# A nanobody against the β-sheet surface of ApaG

The surface covered by this nanobody lay on the β-strands and adjoining loops of ApaG, annotated as a Co2+/Mg2+ efflux protein, from Larsenimonas. It offered aliphatic and aromatic side chains, accessible backbone groups and a scattering of polar and charged residues.

Target sequence: MIDDPAAVIDVRVSPEYVAEDSDLKEGSFVFNYDVEIHNHGEQEVQLLRRYWRITQGSGQVQEVRGEGVVGEKPLIAGRGYFSYRSRAVMDCEVGVMEGSYTFSGDGGVEFEVSIPPFRLSPPNSVH

Starting nanobody: QVQLQESGGGLVQPGGSLRLSCAASGTLAIIDAAGWYRQAPGKERELVASINVDDITKYAESVEGRFTISRDNVKNTLYLQMNSLKPEDTAMYYCRDFFWDSWGQGTQVTVSS

The predicted pose of the binder on its target:
Amino acid sequence: MIDDPAAVIDVRVSPEYVAEDSDLKEGSFVFNYDVEIHNHGEQEVQLLRRYWRITQGSGQVQEVRGEGVVGEKPLIAGRGYFSYRSRAVMDCEVGVMEGSYTFSGDGGVEFEVSIPPFRLSPPNSVH
Amino acid sequence: QVQLQESGGGLVQPGGSLRLSCAASGTLAIIDAAGWYRQAPGKERELVASINVDDITKYAESVEGRFTISRDNVKNTLYLQMNSLKPEDTAMYYCRDFFWDSWGQGTQVTVSS
């Protein structure tokens, strides 16, 4: 174990409730989330796959696995970054998302970067 | 989990038009960023058009100006309007939702005299 390639990858996620696309009567709560992925290392990496675990306040858990993000497998240059926006739809007004990205780095070696849990809730949500 | 079903393919003469539809269904079925792909016999599946959550579109160079991707969030349906069709457009066409990484079963488009 010479270096941990995941240690130089910084993932930042900013969720936002989308009231105008949500339907409280039908139980549909829409959130956009903006992701920024910063490569603080010197070697180029490629994002290959993603994993999300979505835990809703109702107790339901959904897991999502897929190739790339938003139809892309971006190459992120050393000292560079990549950002994208996607959405999640929930059946409850409160939930938590967490997950990981799988990257390919130097020599084609794959590694995972964890995304710590973050809360999804409308503004002024009460318990 | 979203399930996708394509329709609207068929046999058309060169210069003709077709409109493909991709209907989404299932629990919490809402189309995120999505795209249309095609696969001709003996070739790799290729991205033809994509649309993101902000309705910004991208097209393969071979179809730009002739094809238009669009989305109807009320019907949860993705469309591909194909104009000025050429024999080279003959392929199986697939839709893909990028969040769920879900694919439809495909609809055949054949451009032939």
């Amino acid at each position: 174990m010479i270096d941990d390639p995941a240690a130089v990858i910084d993932v930042r996620v900013s969720p936002e409730y989308v009231a105008e696309d949500s339907d409280l009567k039908e139980g549909s709560f829409v959130f956009n989330y903006d992701v920024e992925i910063h490569n603080h290392g010197e070697q180029e990496v490629q994002l290959l796959r993603r994993y999300w675990r979505i835990t809703q306040g109702s107790g339901q858990v959904q897991e999502v696995r897929g190739e790339g993000v938003v139809g892309e497998k971006p190459l992120i240059a050393g000292r560079g970054y990549f950002s994208y926006r996607s959405r999640a739809v929930m059946d409850c007004e409160v939930g938590v998302m967490e997950g990981s990205y799988t990257f390919s780095g130097d020599g084609g070696v794959e590694f995972e970067v964890s995304i710590p849990p973050f809360r999804l809730s409308p503004p002024n949500s009460v318990h | 989990q979203v399930q996708l079903q394509e329709s609207g393919g068929g046999l058309v003469q060169p210069g003709g038009s077709l409109r493909l539809s991709c209907a989404a269904s299932g629990t919490l079925a809402i189309i995120d960023a999505a795209g249309w792909y095609r696969q001709a016999p003996g070739k790799e599946r290729e991205l033809v058009a994509s649309i993101n959550v902000d309705d910004i579109t991208k097209y393969a160079e071979s179809v730009e100006g002739r094809f238009t991707i669009s989305r109807d969030n009320v019907k949860n349906t993705l469309y591909l309007q194909m104009n000025s069709l050429k024999p080279e457009d003959t392929a199986m066409y697939y839709c893909r939702d990028f969040f769920w990484d879900s694919w439809g079963q495909g609809t055949q488009v054949t451009v032939s005299s």

All structures and binding effects described here were computed, and none was measured. Nanobody numbering is sequential along the chain and follows no antibody scheme.

At the start, Leu28, Ile30 and Asp32 of the binder's first recognition loop, CDR1, lay along the target from Ser86 to Asp91. In CDR2, Asp54 and Lys58 formed salt bridges with target Arg85 and Glu72. In CDR3, Phe98 and Phe99 hydrogen-bonded through their backbones to target Arg50.

## The CDR1 and CDR3 contacts

Trial 1 combined Leu28Trp, Ile30Phe, Asp32Met and Phe99Tyr, and showed a large loss of predicted affinity against the starting design. The original CDR1 residues had contacted target Ser86, Arg87 and Val89, while Phe99 sat against target Tyr33, Ile54 and Val64. The variant could not be placed reliably. Added bulk may have spoiled the fit, but no single substitution could be blamed.

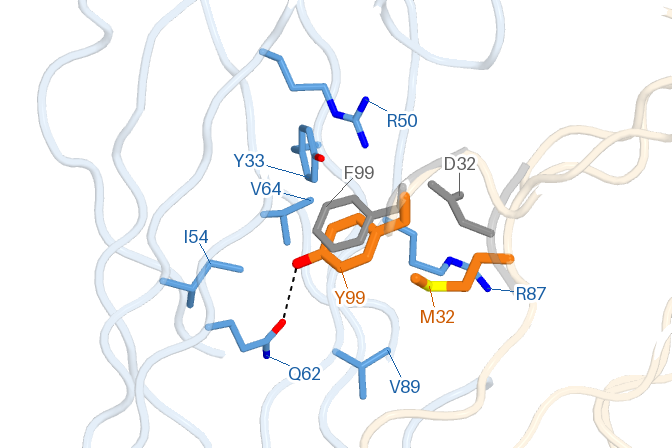
Phe99Tyr and Asp32Met near target Tyr33, Val64 and Arg87, with old side chains in gray, new ones in orange and target residues in blue. Only one of the repeated predictions is pictured each time, with dashes for its possible hydrogen bonds; a bond that most other predictions lack is treated as absent in the text.

With Phe98Tyr and Trp100Tyr in trial 2, the binder was expected to bind more tightly. Tyr98 kept the backbone bond to target Arg50 and the contact with Val70 and Gly71, and Tyr100 still rested on target Val64. Binder Ala33 and Phe99 newly reached target Val70 and Ala88, respectively, although binder Arg96 lost a hydrogen bond. The benefit may have come from better seating of the loops. Both tyrosines were carried forward in the running best.

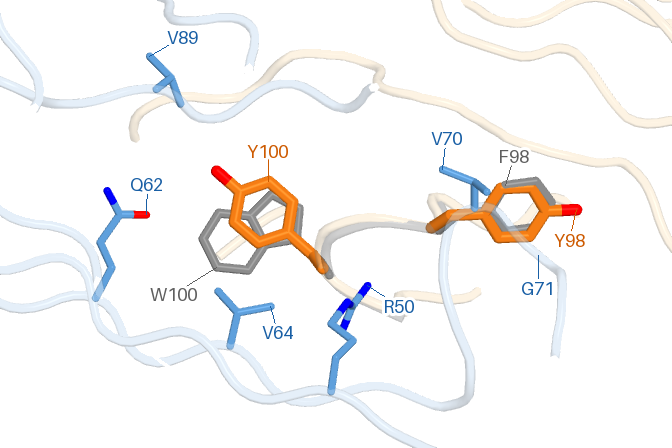
Phe98Tyr and Trp100Tyr with target Arg50, Val64, Val70 and Gly71.

Trial 3 looked at Asp32Glu, and the predicted call was reduced binding. The longer acid kept its hydrogen bond to the backbone of target Arg87 but gave up the one to Ser86, and binder Ala33 came off target Val70. In this pose, the extra methylene seemed to misplace the carboxylate.

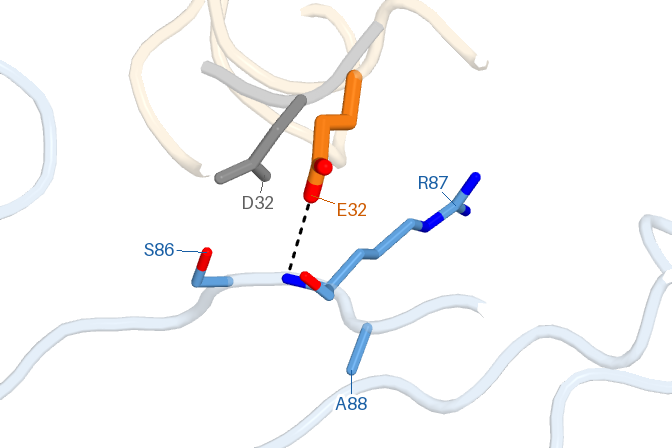
Asp32Glu beside target Ser86, Arg87 and Ala88.

In trial 4, Asp54Gly, Phe99Pro, Tyr100Trp and Asp101Gln made predicted binding much weaker. The old residues had supplied the salt bridge to target Arg85, aromatic packing around Val64 and a hydrogen bond to the Glu67 backbone. No dependable model of the complex emerged. Removing the acid at 54 and forcing proline into CDR3 were both plausible costs.

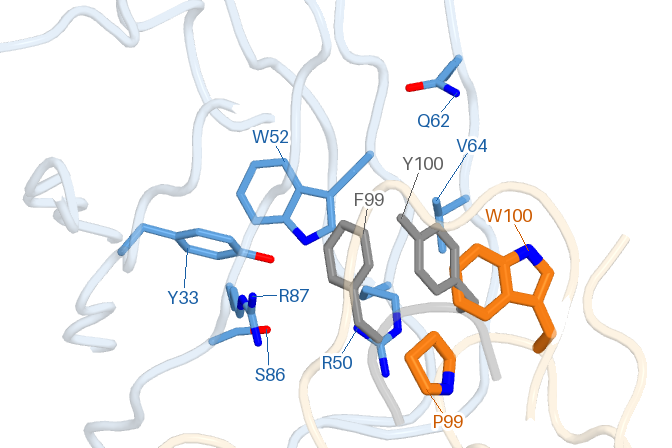
Phe99Pro and Tyr100Trp with target Tyr33, Arg50, Trp52 and Val64.

## CDR1 along the target's Ser86 to Asp91 stretch

Leu28Phe and Arg96Lys, in trial 5, yielded a binder modelled to grip less firmly than the running best. The ring retained leucine's contacts with target Val89, Met90 and Asp91 and added Gln56 and Gln62. Lys96 lacked even arginine's marginal contact with target Glu67. Elsewhere, a salt bridge to target Arg50 appeared and the one to Glu72 disappeared. Broader packing did not secure a gain for this pair.

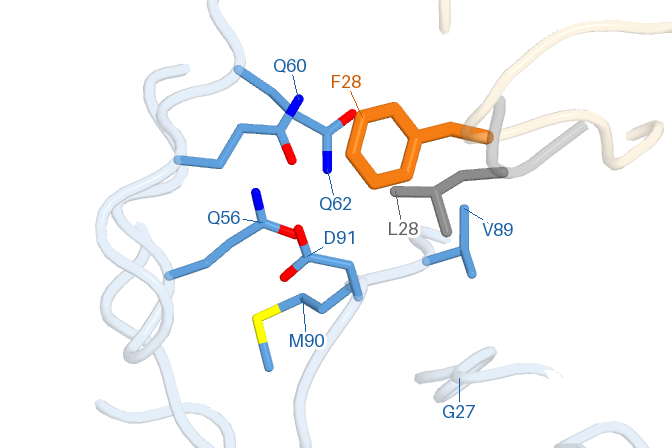
Leu28Phe among target Gln56, Gln62, Val89, Met90 and Asp91.

Compared with the running best, the binder carrying Leu28Ile in trial 6 showed a loss of predicted affinity. Leucine had lain against target Val89, Met90 and Asp91, whereas isoleucine found no lasting partner. Branching nearer the backbone probably made that patch harder to reach, and no new contact compensated.

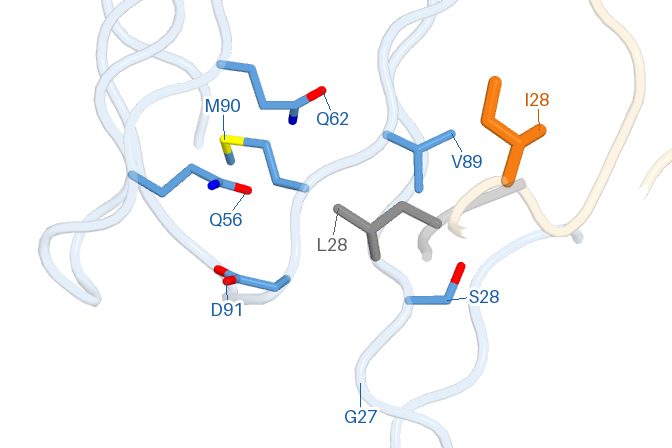
Leu28Ile with target Val89, Met90 and Asp91.

With Ala29Arg, Asp32Glu, Ala34Met and Asn52Thr in trial 7, the binder was expected to bind more tightly, and its pose shifted. Arg29 packed against target Val89 and paired with its backbone, where alanine had made no stable contact. Glu32 hydrogen-bonded to target Ser86 and the Val70 backbone and lay against Tyr84. Met34 stayed clear of the target, and Thr52 only grazed it. Binder Leu28 and Ile30 moved from target Val89 toward Ile54.

Glutamate had been unfavorable alone, so its fit apparently depended on the accompanying substitutions or the new pose. All four were carried forward, with their individual shares unresolved.

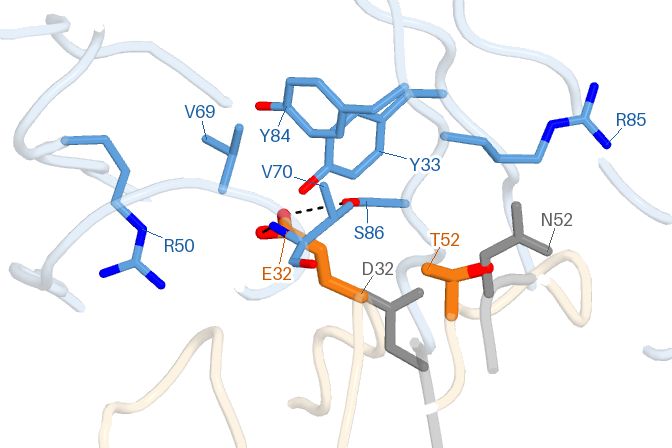
Asp32Glu and Asn52Thr near target Val70, Tyr84 and Ser86.

Trial 8 examined Ile30Thr, which was predicted to reduce binding. Isoleucine had nestled among target Ile54, Ala88 and Met97, but threonine contacted only target Tyr33. A smaller, polar side chain was presumably a poor match for this hydrophobic patch.

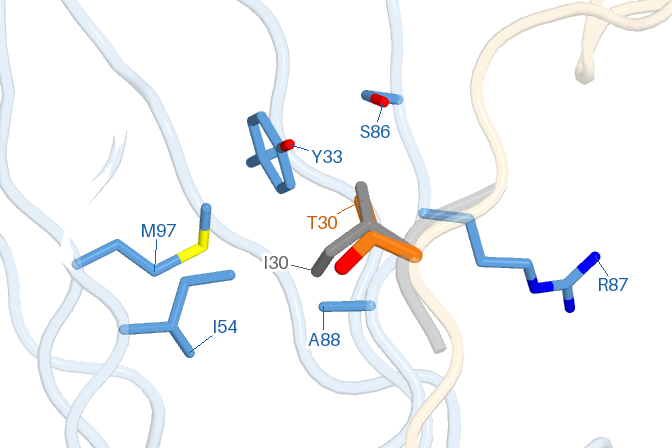
Ile30Thr with target Tyr33, Ile54, Ala88 and Met97.

Leu28Phe and Glu32Phe made computed binding much weaker in trial 9. Phe28 preserved leucine's contacts and added target Val89 and a backbone bond to Gln62. Phe32 covered target Val69, Val70, Tyr84 and Ser86 but could not reproduce glutamate's hydrogen bonds. Their loss was the likelier cause, though the substitutions were not separated.

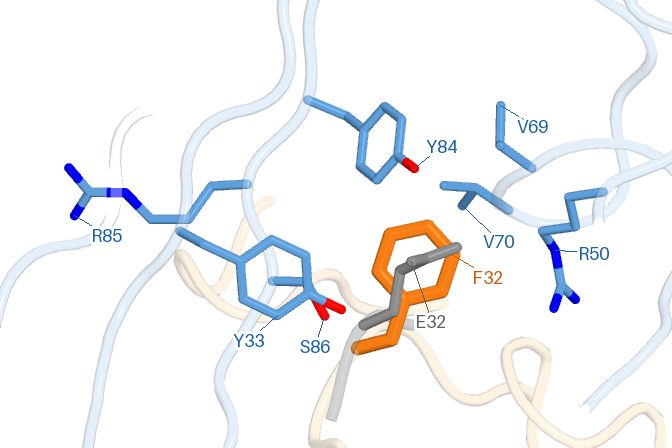
Glu32Phe beside target Val69, Val70, Tyr84 and Ser86.

In trial 10, Arg29Val and Ile31Leu yielded a binder predicted to grip about as firmly as the running best, which was retained. The two positions stopped packing against target Val89 and Arg87, respectively, yet kept their backbone-to-backbone bonds with those residues. This suggested that main-chain pairing mattered more here than side-chain packing.

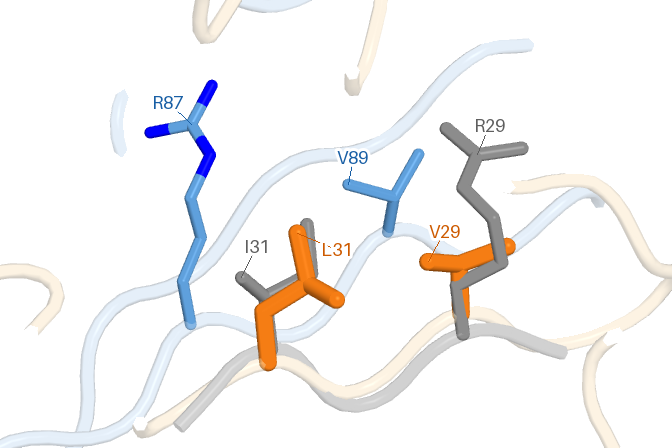
Arg29Val and Ile31Leu alongside target Arg87 and Val89.

The binder carrying Arg29Ala and Ile30Leu in trial 11 showed a large loss of predicted affinity against the running best. Ala29 still paired with the backbone of target Val89, though it no longer packed there. Leu30 kept target Ile54 and Met97 but lost Ala88, and binder Phe99 came away from target Ile54. Since valine had been tolerated at 29, suspicion fell mainly on position 30.

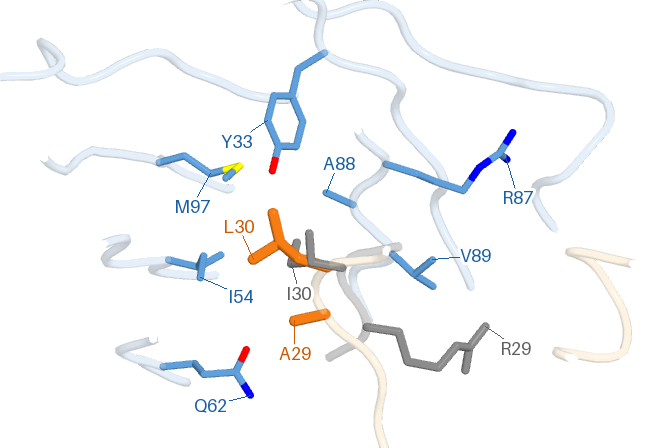
Ile30Leu and Arg29Ala with target Ile54, Ala88, Val89 and Met97.

## Binder position 28 and the CDR3 aromatics

With Leu28Arg, Glu32Thr, Ala33Ser and Tyr98Phe in trial 12, the binder was expected to bind far less tightly. Arg28 traded leucine's packing for hydrogen bonds and a salt bridge to target Asp91, and Phe98 kept the backbone bond to target Arg50. However, Thr32 lacked the bonds to target Val70 and Ser86, and Ser33 only brushed the surface. The pose shifted, and binder Arg29 lost its pairing with target Val89. The disruption along CDR1 apparently outweighed the new polar contacts.

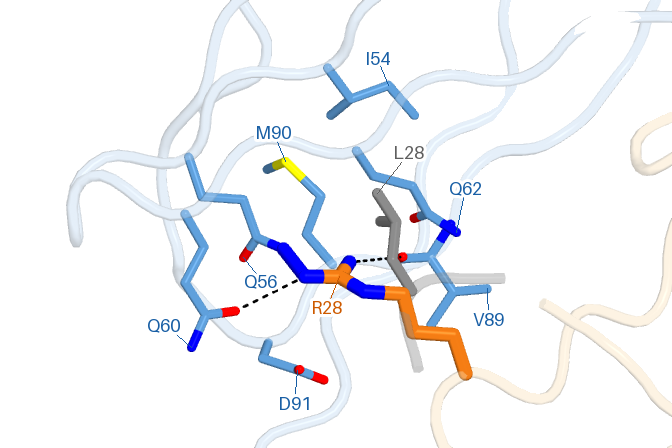
Leu28Arg near target Gln62, Val89 and Asp91.

Trial 13 looked at Leu28Ile, Thr52Ala, Phe99Ile and Tyr100Ser, and the prediction was sharply reduced binding. Ile28 and Ala52 made little or no contact. Ile99 lost the backbone bond to target Arg50 and the packing against Trp52 and Ile54, while Ser100 gave up target Gln62 and Val64. Binder Arg29 gained a salt bridge to target Asp91, but removing both rings probably cost more.

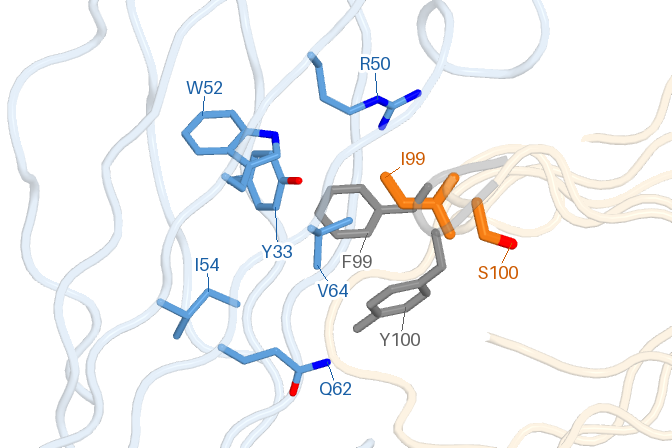
Phe99Ile and Tyr100Ser with target Arg50, Trp52, Gln62 and Val64.

Leu28Ile alone made predicted binding stronger in trial 14. Leucine had contacted target Ile54, Gln56, Gln62 and Met90, whereas isoleucine merely skimmed Val89. The gain seemed to come through its neighbors: binder Thr27 formed a backbone bond to target Gln62, and binder Arg29 lay against that glutamine and bridged to target Asp91. The same substitution had been unfavorable in trial 6, before the pose shifted and while position 29 was alanine. This time it was carried forward.

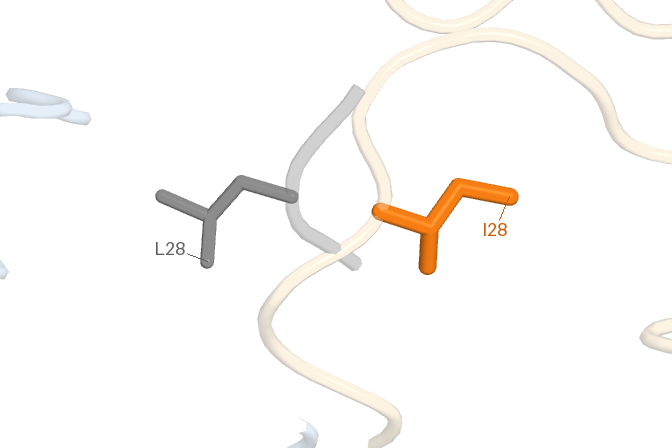
Leu28Ile, with the old binder laid onto the new pose and no target residue near enough to draw.

## Binder position 30 and the patch around target Ile54

Ile30Trp and Tyr98Ser, in trial 15, yielded a binder modelled to grip less firmly than the running best. Tryptophan kept target Tyr33, Ile54, Ala88 and Met97 and added Met90, and Ser98 preserved the backbone bond to target Arg50. Yet binder Thr27, Arg29 and Tyr100 each lost an interaction with target Gln62. Either the larger residue at 30 or the smaller one at 98 could have unsettled the loops.

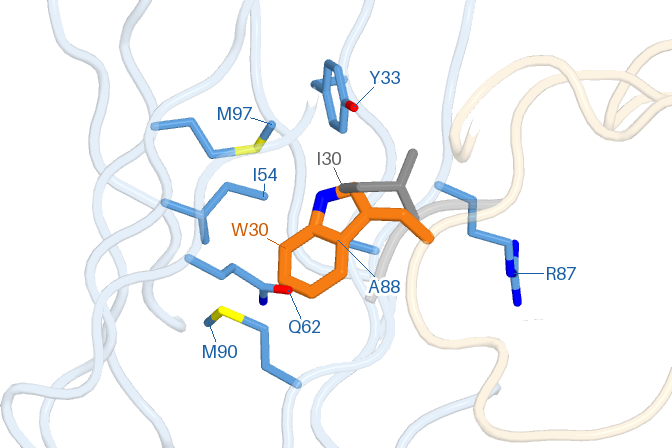
Ile30Trp among target Tyr33, Ile54, Ala88, Met90 and Met97.

Relative to the running best, the binder carrying only Ile30Leu in trial 16 showed a large loss of predicted affinity. Leucine touched the same target residues as isoleucine, while binder Thr27 lost its bond to target Gln62 and binder Tyr100 its packing there. These changes hardly explained the size of the drop, but the result implied that side-chain shape mattered at 30.

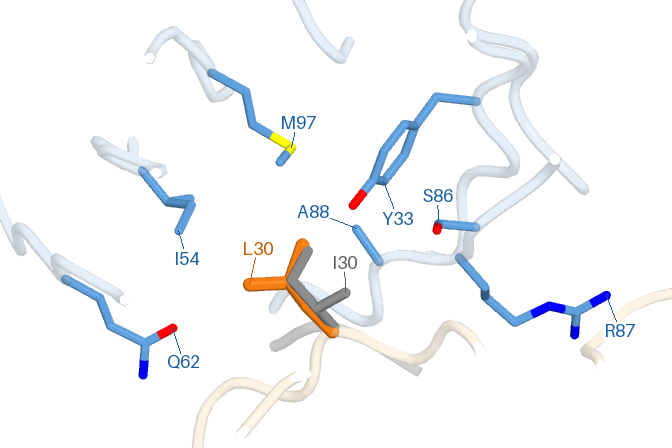
Ile30Leu with target Tyr33, Ile54, Gln62, Ala88 and Met97.

## The charged positions and their neighbors

With Ile31Arg and Glu32Met in trial 17, the binder was expected to bind much less tightly. Arg31 formed a salt bridge with target Asp21 but brought positive charge close to target Arg87, where isoleucine had packed. Met32 lost the hydrogen bonds to target Val70 and Ser86. The pose moved, breaking the backbone pairing between binder Arg29 and target Val89. Repulsion and the missing carboxylate may both have contributed.

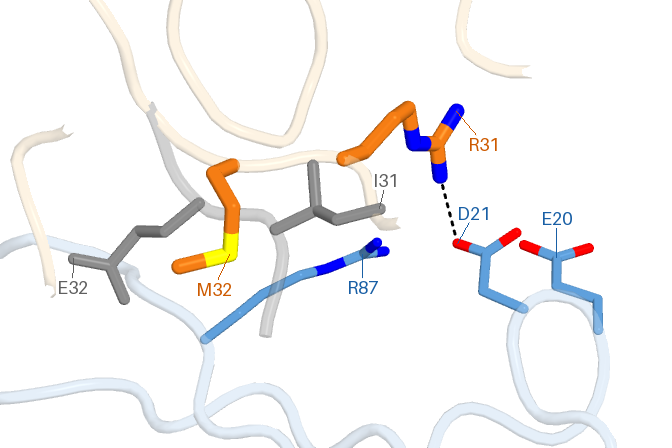
Glu32Met and Ile31Arg near target Glu20, Asp21 and Arg87, with the old binder laid onto the new pose.

Trial 18 examined Arg29Trp, Asp54Phe, Phe99Val and Tyr100Ser, and the predicted call was greatly reduced binding. Trp29 kept the backbone pairing with target Val89 but lost the salt bridge to Asp91. Phe54 extended its contact from target Arg85 to Asn32 and Ser86. Val99 held only target Val64, and Ser100 scarcely reached the surface. As in trial 13, losing the CDR3 rings was a plausible cause that was not isolated.

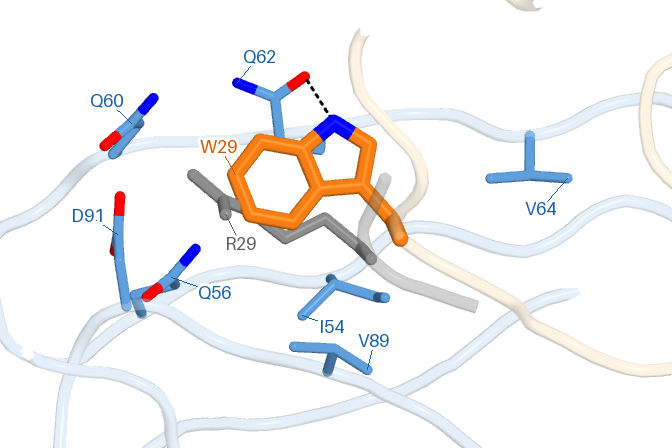
Arg29Trp with target Gln60, Gln62, Val89 and Asp91.

## The whole interface

The best design overall came from trial 14 and was predicted to bind far better than the start. It carried Leu28Ile, Ala29Arg, Asp32Glu, Ala34Met, Asn52Thr, Phe98Tyr and Trp100Tyr, and its interface was modelled with confidence.

Final nanobody: QVQLQESGGGLVQPGGSLRLSCAASGTIRIIEAMGWYRQAPGKERELVASITVDDITKYAESVEGRFTISRDNVKNTLYLQMNSLKPEDTAMYYCRDYFYDSWGQGTQVTVSS

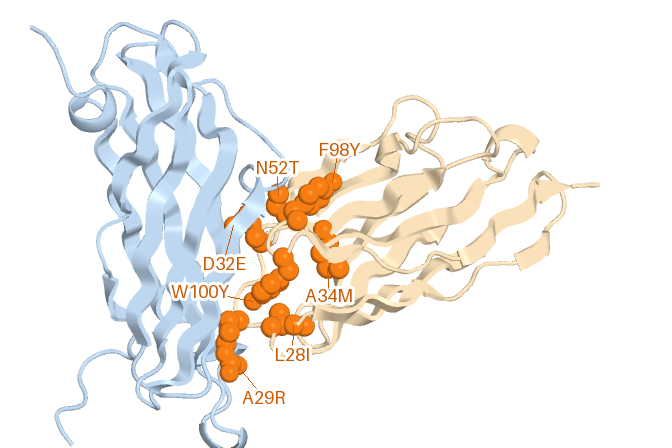
The final complex, with the target in pale blue, the binder in pale orange and side chains that differ from the start as orange spheres.

The predictions favored a CDR1 whose backbone at 29 and 31 paired with target Val89 and Arg87. Between them, isoleucine at 30 best suited target Tyr33, Ile54, Ala88 and Met97. Glutamate at 32 supplied hydrogen bonds to target Val70 and Ser86 in the final pose. Arginine at 29 reached target Gln60, Gln62 and Asp91, apparently helped by isoleucine at 28. In CDR3, the favored set was aromatic: Tyr98 and Phe99 with their backbones bonded to target Arg50, the Phe99 ring against target Trp52 and Val64, and Tyr100 hydrogen-bonded to target Gln62.

The predictions most clearly disfavored threonine or leucine at binder position 30. Combined substitutions also argued against replacing binder Glu32 with an uncharged residue, placing positive charge beside target Arg87 and removing the CDR3 rings. The preferences at 28 and 32 depended on their surroundings and would need rechecking in any new pose.